Q: The target is a ferredoxin from Frigidibacter, or possibly one domain of it: MEKATLTFTDVATTVTVPAGTRIIEMSEKVGSGITYGCREGECGTCLTHVIEGAENLSEPSVLELRVLAENMAGRKDRLACQCRILGGAAKVRPG

The starting binder is a nanobody: QVQLQESGGGLVQAGGSLRLSCAASGNTSNIDVMGWYRQAPGKEREFVASIDDGGTAYYADSVKGRFTISRDNAKNTVYLQMNSLKPEDTAVYYCAVRWEPSSDTERSKIYWGQGTQVTVSS

Computed backbone of the complex, before any changes:
């Protein structure tokens, strides 16, 4: 099973997770400020800023891009409930 | 702190055009996204268009092809060119900007303008 390393800078915590893990699955466990209002990718409450490692994350769908734009997300932002780490490492914080 | 000054609203006949402007002042060095929202009477505020600091724009489906967002980064100003206006475009239009912190631990902030009325008569 391929592993990935995910760092939440708001709580200074790094976890090792299986590849394919959604960011929201770990933000709840580590007590990060990345919120989890709907988990469906429609409300934008799980905005997440990707500090490093964007190349290691899943590509956003057209729906995710629309929700991001509608919520004033920047280029380095993702929805934690729709974004999976595919390998390697990534560093994130609440958006 | 960021302050927003909107201008360009008014009354126009259907099929007409208006150009909205919004100038940001104050702590503007970290503004990355600028955009426009609108709120019609009895409705929730809805997204109209946004543009990032690299010039990539997004539009609500209801305005694609009719509205064009642009920005002048040197002036920290965002524009909304509204063509082929329809009565359903009538709303208060709000400028919004996203301020991105330099810290890896702070959250982004959104600043809002006070709104400018656009009224499209049939």
């Amino acid at each position: 099973m391929e592993k990935a390393t995910l760092t939440f800078t708001d709580v200074a915590t790094t976890v090792t997770v299986p590849a394919g893990t959604r960011i929201i699955e770990m933000s709840e466990k580590v007590g990060s400020g990345i919120t989890y209002g709907c988990r469906e990718g429609e409300c934008g409450t799980c905005l997440t800023h990707v500090i490093e490692g964007a190349e290691n994350l899943s590509e956003p769908s057209v729906l995710e891009l629309r929700v991001l734009a509608e919520n004033m997300a920047g280029r380095k932002d993702r929805l934690a409930c729709q974004c999976r780490i595919l390998g390697g490492a990534a560093k994130v914080r609440p958006g | 702190q960021v302050q927003l000054q909107e201008s360009g609203g008014g009354l126009v006949q259907a099929g007409g055009s208006l150009r909205l402007s919004c100038a940001a002042s104050g702590n503007t060095s970290n503004i990355d996204v600028m955009g426009w929202y609108r709120q019609a009477p009895g409705k929730e505020r809805e997204f109209v268009a946004s543009i990032d600091d690299g010039g990539t724009a997004y539009y609500a489906d209801s305005v694609k092809g009719r509205f064009t967002i642009s920005r002048d980064n040197a002036k920290n100003t965002v524009y909304l060119q509204m063509n082929s206006l329809k009565p359903e475009d009538t709303a208060v239009y709000y400028c919004a900007v996203r301020w991105e912190p330099s810290s890896d631990t702070e959250r982004s902030k959104i600043y809002w303008g006070q709104g400018t009325q656009v009224t499209v008569s049939s």

How does it sit?

A: Both the structures and the binding outcomes here are computed estimates, and none has been measured. Numbering runs sequentially along each chain, without an antibody scheme. The binder's Val33, Tyr37, Phe47, Tyr58 and Ile110 lie against the target's Ala69, Glu70 and Met72, while its Asp52 and Asp53 pair with the target's Arg75. CDR3 stretches from the target's Asp77 across His49 and Arg93 to Thr9. Each trial mutates the best binder so far, called the template.

Q: Trial 1 changes glycine 54 to phenylalanine and arginine 107 to serine. Gly54 grazes the target's Arg75, and Arg107 hydrogen-bonds to the target backbone at Gly33 and Gly95. What happens?

A: Predicted affinity is about the same, so the template stays. Phe54 packs against the target's Arg75, while Ser107 loses the hydrogen bonds. Gain and loss may cancel.

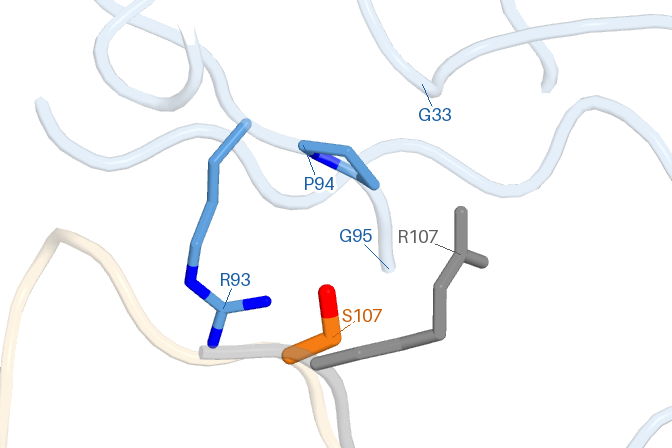
Arginine 107 to serine near the target's Gly33, Arg93, Pro94 and Gly95, with the old side chain gray, the new one orange and the target blue. Throughout, dashed lines are the polar contacts of just the one model drawn; only those that persist from model to model count as bonds in the text.

Q: Trial 2 takes valine 33 to tryptophan and arginine 98 to methionine. Both touch the target's Met72, and Arg98 also forms a salt bridge with its Asp77.

A: The variant is predicted to bind far worse, and no reliable pose emerges. Tryptophan may crowd the site, and methionine cannot form the salt bridge.

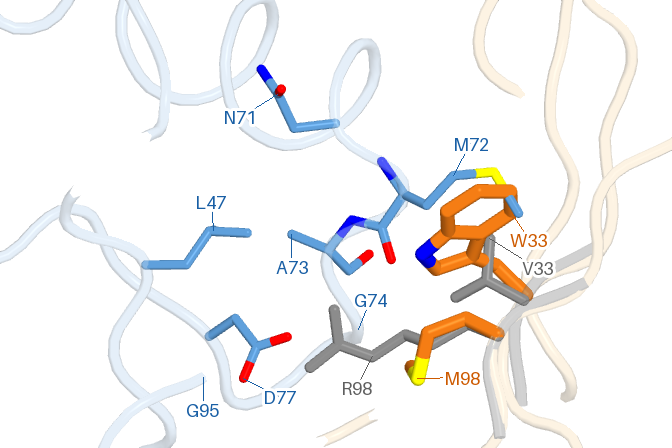
Valine 33 to tryptophan and arginine 98 to methionine, overlaid on the earlier pose near the target's Met72 and Asp77.

Q: What about trial 3, serine 50 to tyrosine and alanine 96 to glycine? These brush the target's Ala69 and Met72, respectively.

A: The predicted effect is neutral, and neither is kept. Tyr50 packs on both target residues and the binder's Tyr37 switches backbone partners, apparently for no net gain.

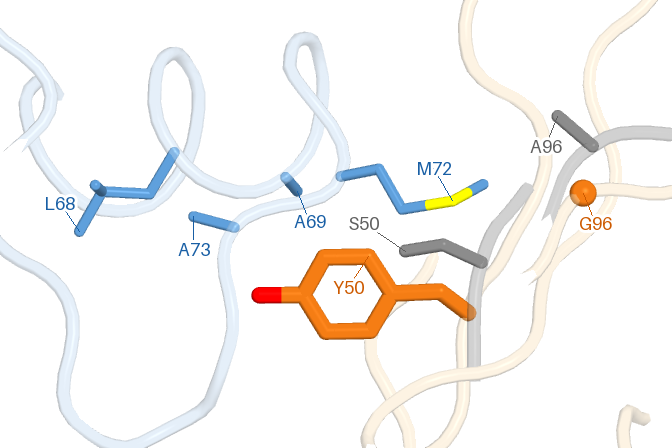
Serine 50 to tyrosine and alanine 96 to glycine beside the target's Ala69 and Met72.

Q: Trial 4 makes glutamate 100 to leucine and serine 103 to aspartate. Glu100 hydrogen-bonds to the target's His49 and pairs with its Arg93, which Ser103 only skims.

A: Predicted affinity is higher, and both mutations enter the template. Leu100 touches Arg93 lightly and Asp103 has no steady partner, but the binder's Pro101 and Ser108 now engage that arginine. Perhaps the loop settles better without a charge to bury at 100.

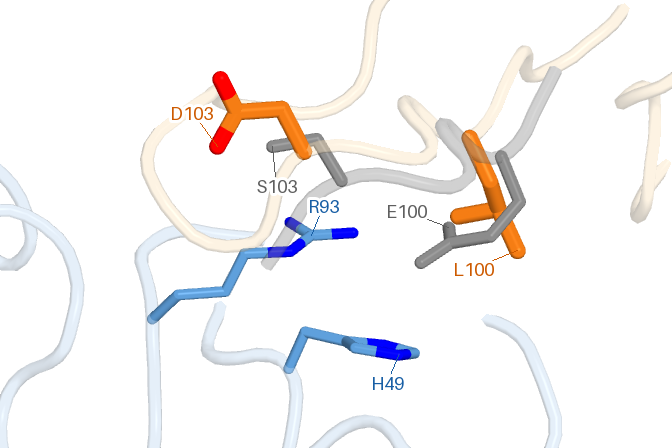
Glutamate 100 to leucine and serine 103 to aspartate near the target's His49 and Arg93.

Q: Trial 5 pairs valine 33 to asparagine with arginine 107 to threonine. Val33 rests on the target's Met72; Arg107 contacts its Gly33 and Pro94.

A: This is a much poorer predicted binder. Asn33 adds a hydrogen bond to the target's Ala73 backbone, but Thr107 hardly reaches the target. Since serine at 107 is tolerated in trial 1, a polar amide against Met72 may be the larger cost.

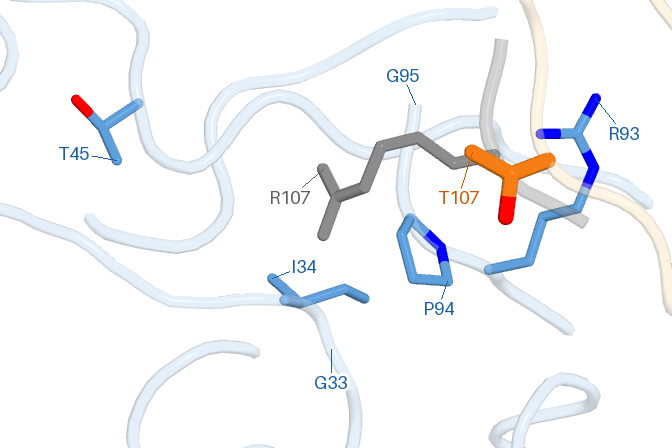
Arginine 107 to threonine near the target's Gly33 and Pro94.

Q: In trial 6 come serine 50 to leucine and valine 97 to isoleucine, at positions that graze the target's Ala69 and Met72, respectively.

A: The pair is expected to hurt. Leu50 packs on Ala69 and Ile97 stays marginal, so the contacts don't explain the decline.

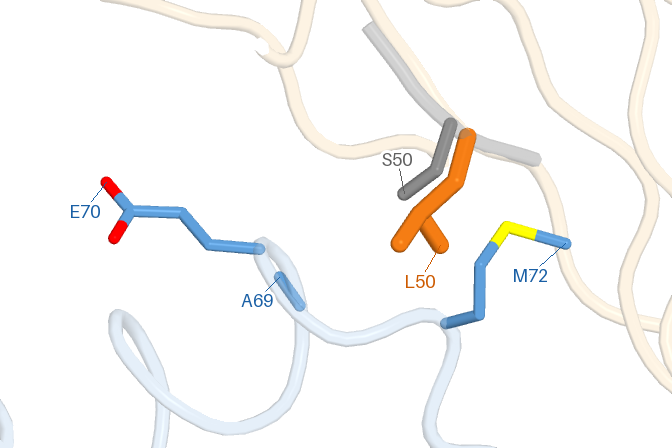
Serine 50 to leucine beside the target's Ala69, Glu70 and Met72.

Q: Trial 7 changes serine 102 to proline and aspartate 104 to tyrosine. Ser102 has no steady partner; Asp104 lies on the target's Thr9 and Ile51, with a backbone hydrogen bond to Thr9.

A: Predicted binding is essentially unchanged, so the template holds. Pro102 just reaches the target's Arg93, and Tyr104 trades the hydrogen bond for packing on that arginine, seemingly an even exchange.

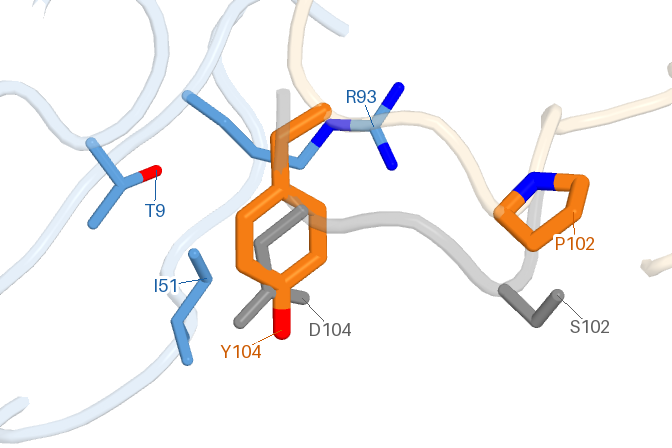
Serine 102 to proline and aspartate 104 to tyrosine by the target's Thr9, Ile51 and Arg93.

Q: And trial 8, aspartate 32 to glycine with glycine 35 to asparagine? Asp32 sits near the like-charged Asp77 of the target, and Gly35 grazes its Met72.

A: Predicted affinity is far lower, with no dependable pose. Removing a repulsion should be welcome, so perhaps Asn35 lacks room, or Gly32 loosens CDR1.

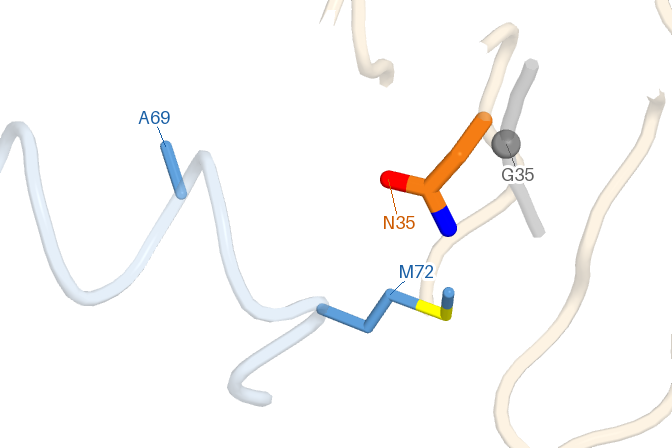
Glycine 35 to asparagine near the target's Ala69 and Met72.

Q: Trial 9 brings tyrosine 58 to lysine and aspartate 104 to glutamate. Tyr58 lies on the target's Ala69, and Asp104 on its Thr9 and Ile51.

A: This is a better predicted binder and becomes the template. Lys58 keeps the Ala69 contact. Glu104 hydrogen-bonds to Thr9 through its side chain and packs on the target's Arg93, while the binder's Leu100 gains packing on the target's Arg93 and Gly95. Glutamate's longer reach may seat the loop better, though Lys58 could also contribute.

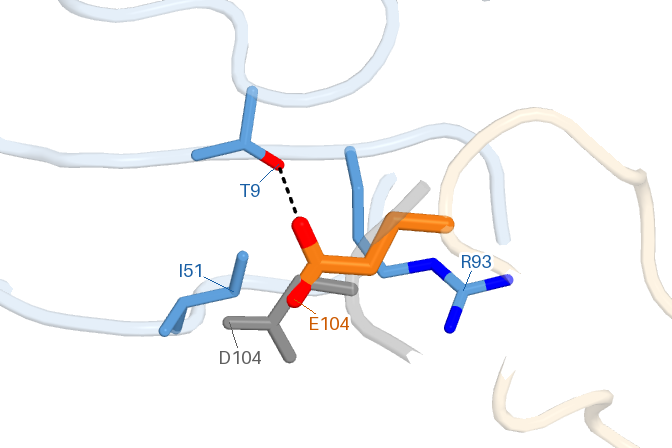
Aspartate 104 to glutamate by the target's Thr9, Ile51 and Arg93.

Q: Trial 10 takes leucine 100 to asparagine and threonine 105 to lysine. Leu100 covers the target's His49, Arg93 and Gly95; Thr105 touches its Asp10.

A: The predicted effect is strongly negative. Asn100 offers a hydrogen bond to Arg93 in place of that packing, and Lys105 finds no stable partner. The lost nonpolar cover is a likely cost.

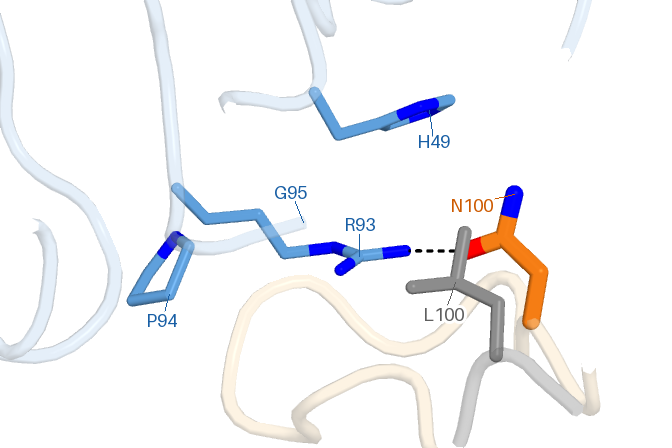
Leucine 100 to asparagine among the target's His49, Arg93 and Gly95.

Q: Trial 11 combines serine 50 to asparagine with arginine 107 to asparagine. Ser50 skims the target's Ala69 and Met72, and Arg107 bonds to the target backbone at Gly33 and Thr45.

A: It is predicted to bind worse. Asn50 hydrogen-bonds to the Ala69 backbone, but Asn107 loses arginine's bonds, and the binder's Arg98 and Leu100 shed some packing. The new polar contacts may not repay those losses.

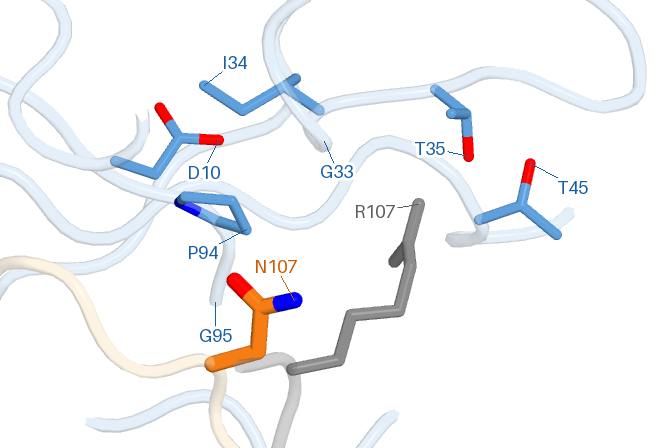
Arginine 107 to asparagine near the target's Gly33, Thr45 and Pro94.

Q: Trial 12 has arginine 98 to leucine and glutamate 104 to arginine. Arg98 contacts the target's Met72 and Asp77, and Glu104 its Thr9 and Arg93.

A: These are expected to hurt badly, and the pose becomes uncertain. Leucine cannot pair with Asp77, and Arg104 would bring positive charge toward Arg93. Either could be responsible.

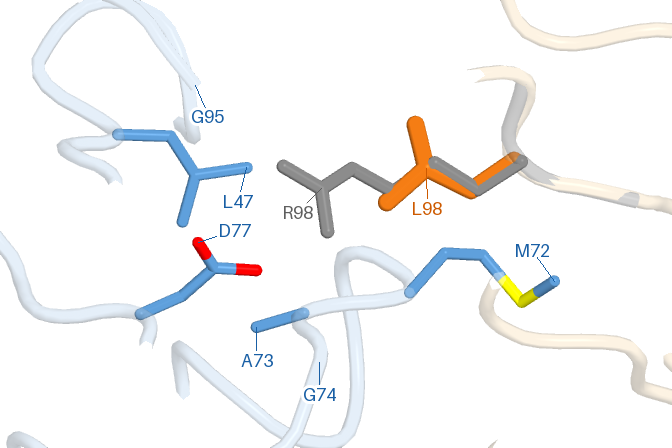
Arginine 98 to leucine, overlaid on the earlier pose near the target's Met72 and Asp77.

Q: What of trial 13, threonine 105 to isoleucine and glutamate 106 to arginine? Thr105 packs on the target's Asp10, and the backbone of Glu106 bonds to its Arg93.

A: The pair is expected to help, and joins the template. Both contacts persist, the binder's Arg98 regains a hydrogen bond to the target's Met72 backbone, and its Glu104 shifts onto the target's Ile51. Added nonpolar surface or a charge better suited to an acidic target might explain it, but the contacts don't decide.

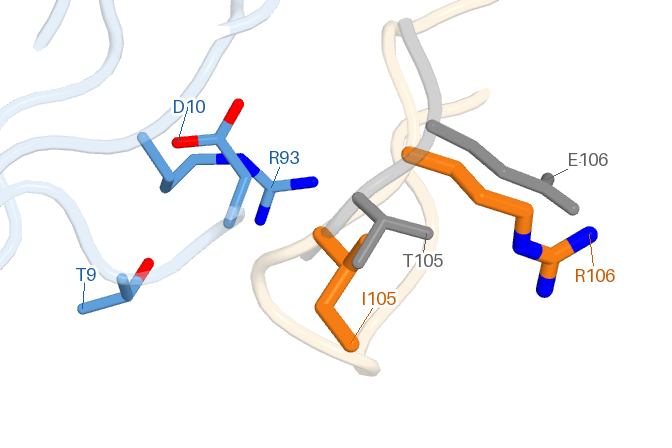
Threonine 105 to isoleucine and glutamate 106 to arginine by the target's Thr9, Asp10 and Arg93.

Q: Trial 14 changes serine 50 to aspartate and arginine 107 to glutamine. Ser50 grazes the target's Ala69 and Met72; Arg107 leans on its Pro94.

A: Predicted affinity is much lower, and no trustworthy pose is found. Burying a carboxylate beside those nonpolar residues may be costly, though Gln107 could share the blame.

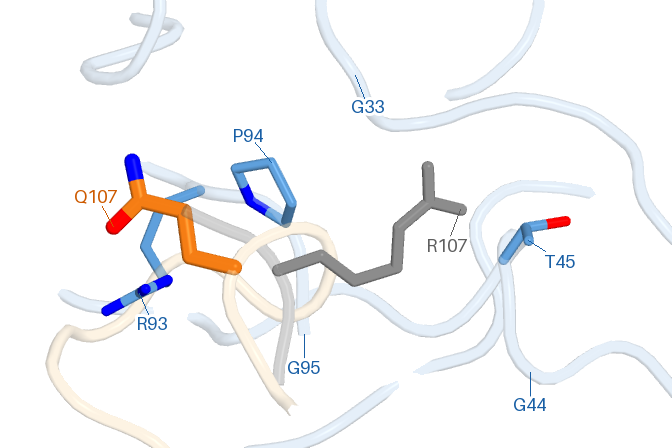
Arginine 107 to glutamine, overlaid on the earlier pose near the target's Gly33 and Pro94.

Q: Trial 15 makes leucine 100 to tyrosine and isoleucine 105 to aspartate. Leu100 lies over the target's His49, Arg93 and Gly95, and Ile105 against its Asp10.

A: The result is a far poorer predicted binder. Tyr100 hydrogen-bonds to the target's Gly74 and Asp77, and the binder's Arg98 loses its salt bridge. Asp105 leaves Asp10. Tyrosine may be competing for Asp77, and the two aspartates probably repel.

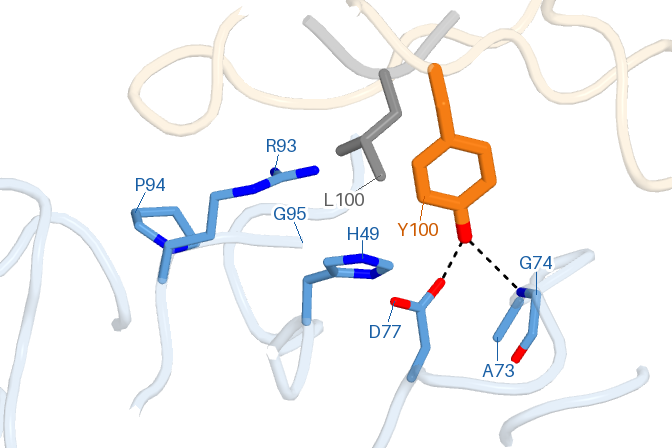
Leucine 100 to tyrosine near the target's His49, Gly74 and Asp77.

Q: Trial 16 tries glutamate 104 to aspartate and arginine 107 to phenylalanine. Glu104 touches the target's Thr9 and Ile51, and Arg107 its Pro94.

A: Binding is predicted to be far worse, with no credible pose. Earlier templates dock well with Asp104, so suspicion falls on the rigid, uncharged ring at 107.

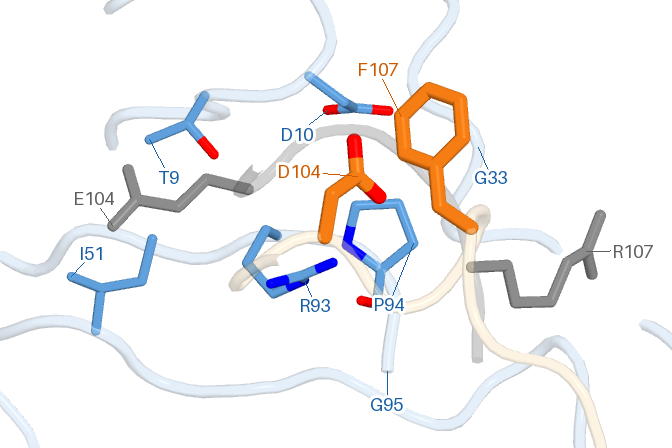
Glutamate 104 to aspartate and arginine 107 to phenylalanine, overlaid on the earlier pose near the target's Thr9, Ile51 and Pro94.

Q: Trial 17 couples arginine 98 to tyrosine with leucine 100 to proline. Arg98 holds the target's Met72 and Asp77, and Leu100 its His49, Arg93 and Gly95.

A: The predicted effect is severely negative, leaving the pose unresolved. Tyrosine forfeits the salt bridge, and proline may distort CDR3.

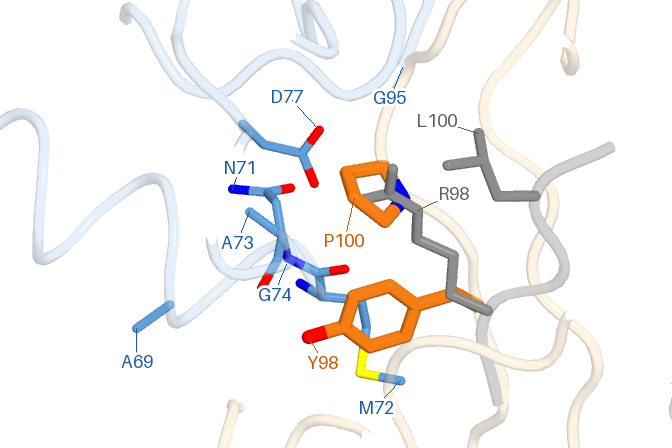
Arginine 98 to tyrosine and leucine 100 to proline, overlaid on the earlier pose near the target's Met72, Asp77 and Gly95.

Q: Trial 18 restores two starting residues, leucine 100 to glutamate and glutamate 104 to aspartate. Leu100 packs around the target's His49 and Arg93, and Glu104 meets its Thr9 and Ile51.

A: Predicted affinity falls sharply. Glu100 recovers its hydrogen bond and salt bridge, and Asp104 matches glutamate's contacts, but the binder's Pro101 and Ile105 lose theirs. This suggests that leucine's packing is worth more here than an ion pair.

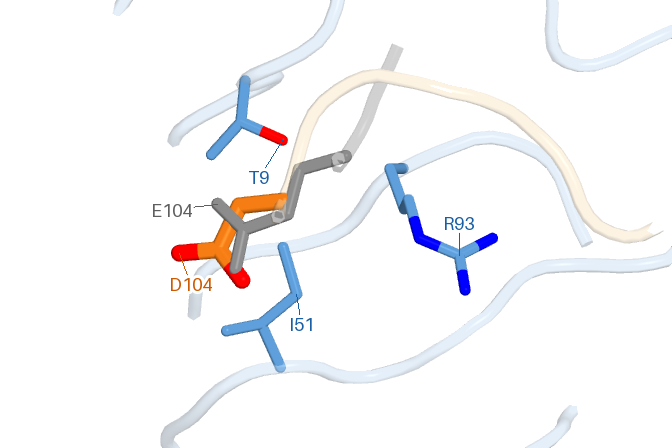
Glutamate 104 to aspartate by the target's Thr9, Ile51 and Arg93.

Q: Trial 19 takes isoleucine 105 to threonine and arginine 106 to valine. Ile105 rests on the target's Asp10, and Arg106 bonds through its backbone to the target's Arg93.

A: This variant is predicted to bind worse. Both contacts survive, although the binder's Glu104 loses its backbone bond to the target's Thr9. The cause is unclear, but may be a subtle change in loop shape or charge.

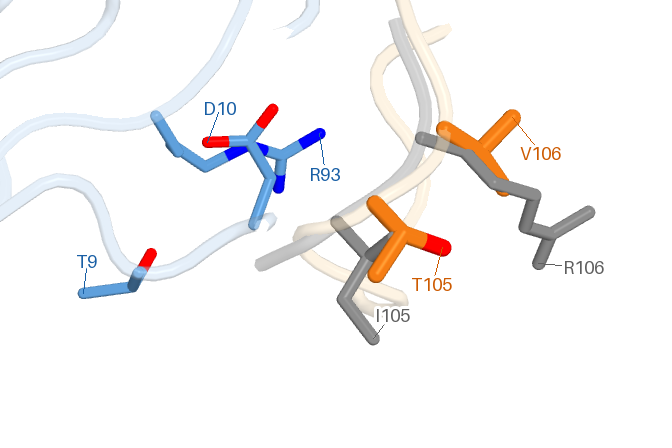
Isoleucine 105 to threonine and arginine 106 to valine by the target's Thr9, Asp10 and Arg93.

Q: Which design comes out best?

A: The template from trial 13, predicted to bind far better than the start. It carries Lys58, Leu100, Asp103, Glu104, Ile105 and Arg106: QVQLQESGGGLVQAGGSLRLSCAASGNTSNIDVMGWYRQAPGKEREFVASIDDGGTAKYADSVKGRFTISRDNAKNTVYLQMNSLKPEDTAVYYCAVRWLPSDEIRRSKIYWGQGTQVTVSS

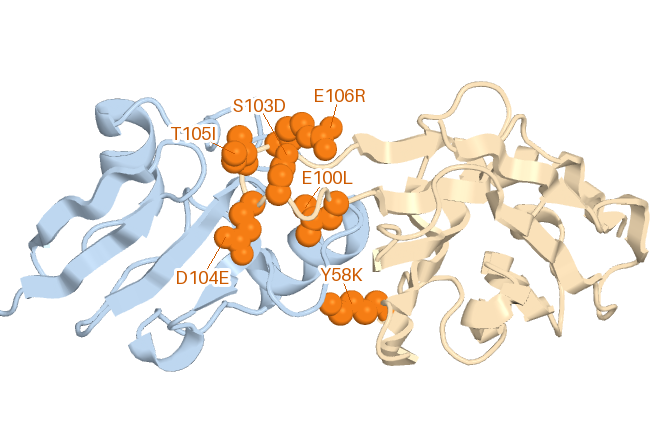
The final complex, with the target pale blue, the binder pale orange and side chains that differ from the start as orange spheres.

Q: So what does this target want from a binder?

A: The predictions favor a largely nonpolar seat for the target's Ala69 and Met72, built from the binder's Val33, Tyr37, Phe47, Ala96 and Ile110, with Gly35 and Ser50 left alone. They favor charge pairs from the binder's Arg98 to the target's Asp77 and from its Asp53 to the target's Arg75. Over the target's His49, Arg93 and Gly95, they prefer leucine at 100 to polar or charged side chains. Further along CDR3, the best combination is Glu104 by the target's Thr9 and Ile51, Ile105 on its Asp10, and arginines at 106 and 107.

They argue against replacing Arg98, bulky or polar residues at 33, an acid at 50 or 105, and an aromatic ring at 107. Because every mutation comes paired with another, these preferences for single positions remain inferences.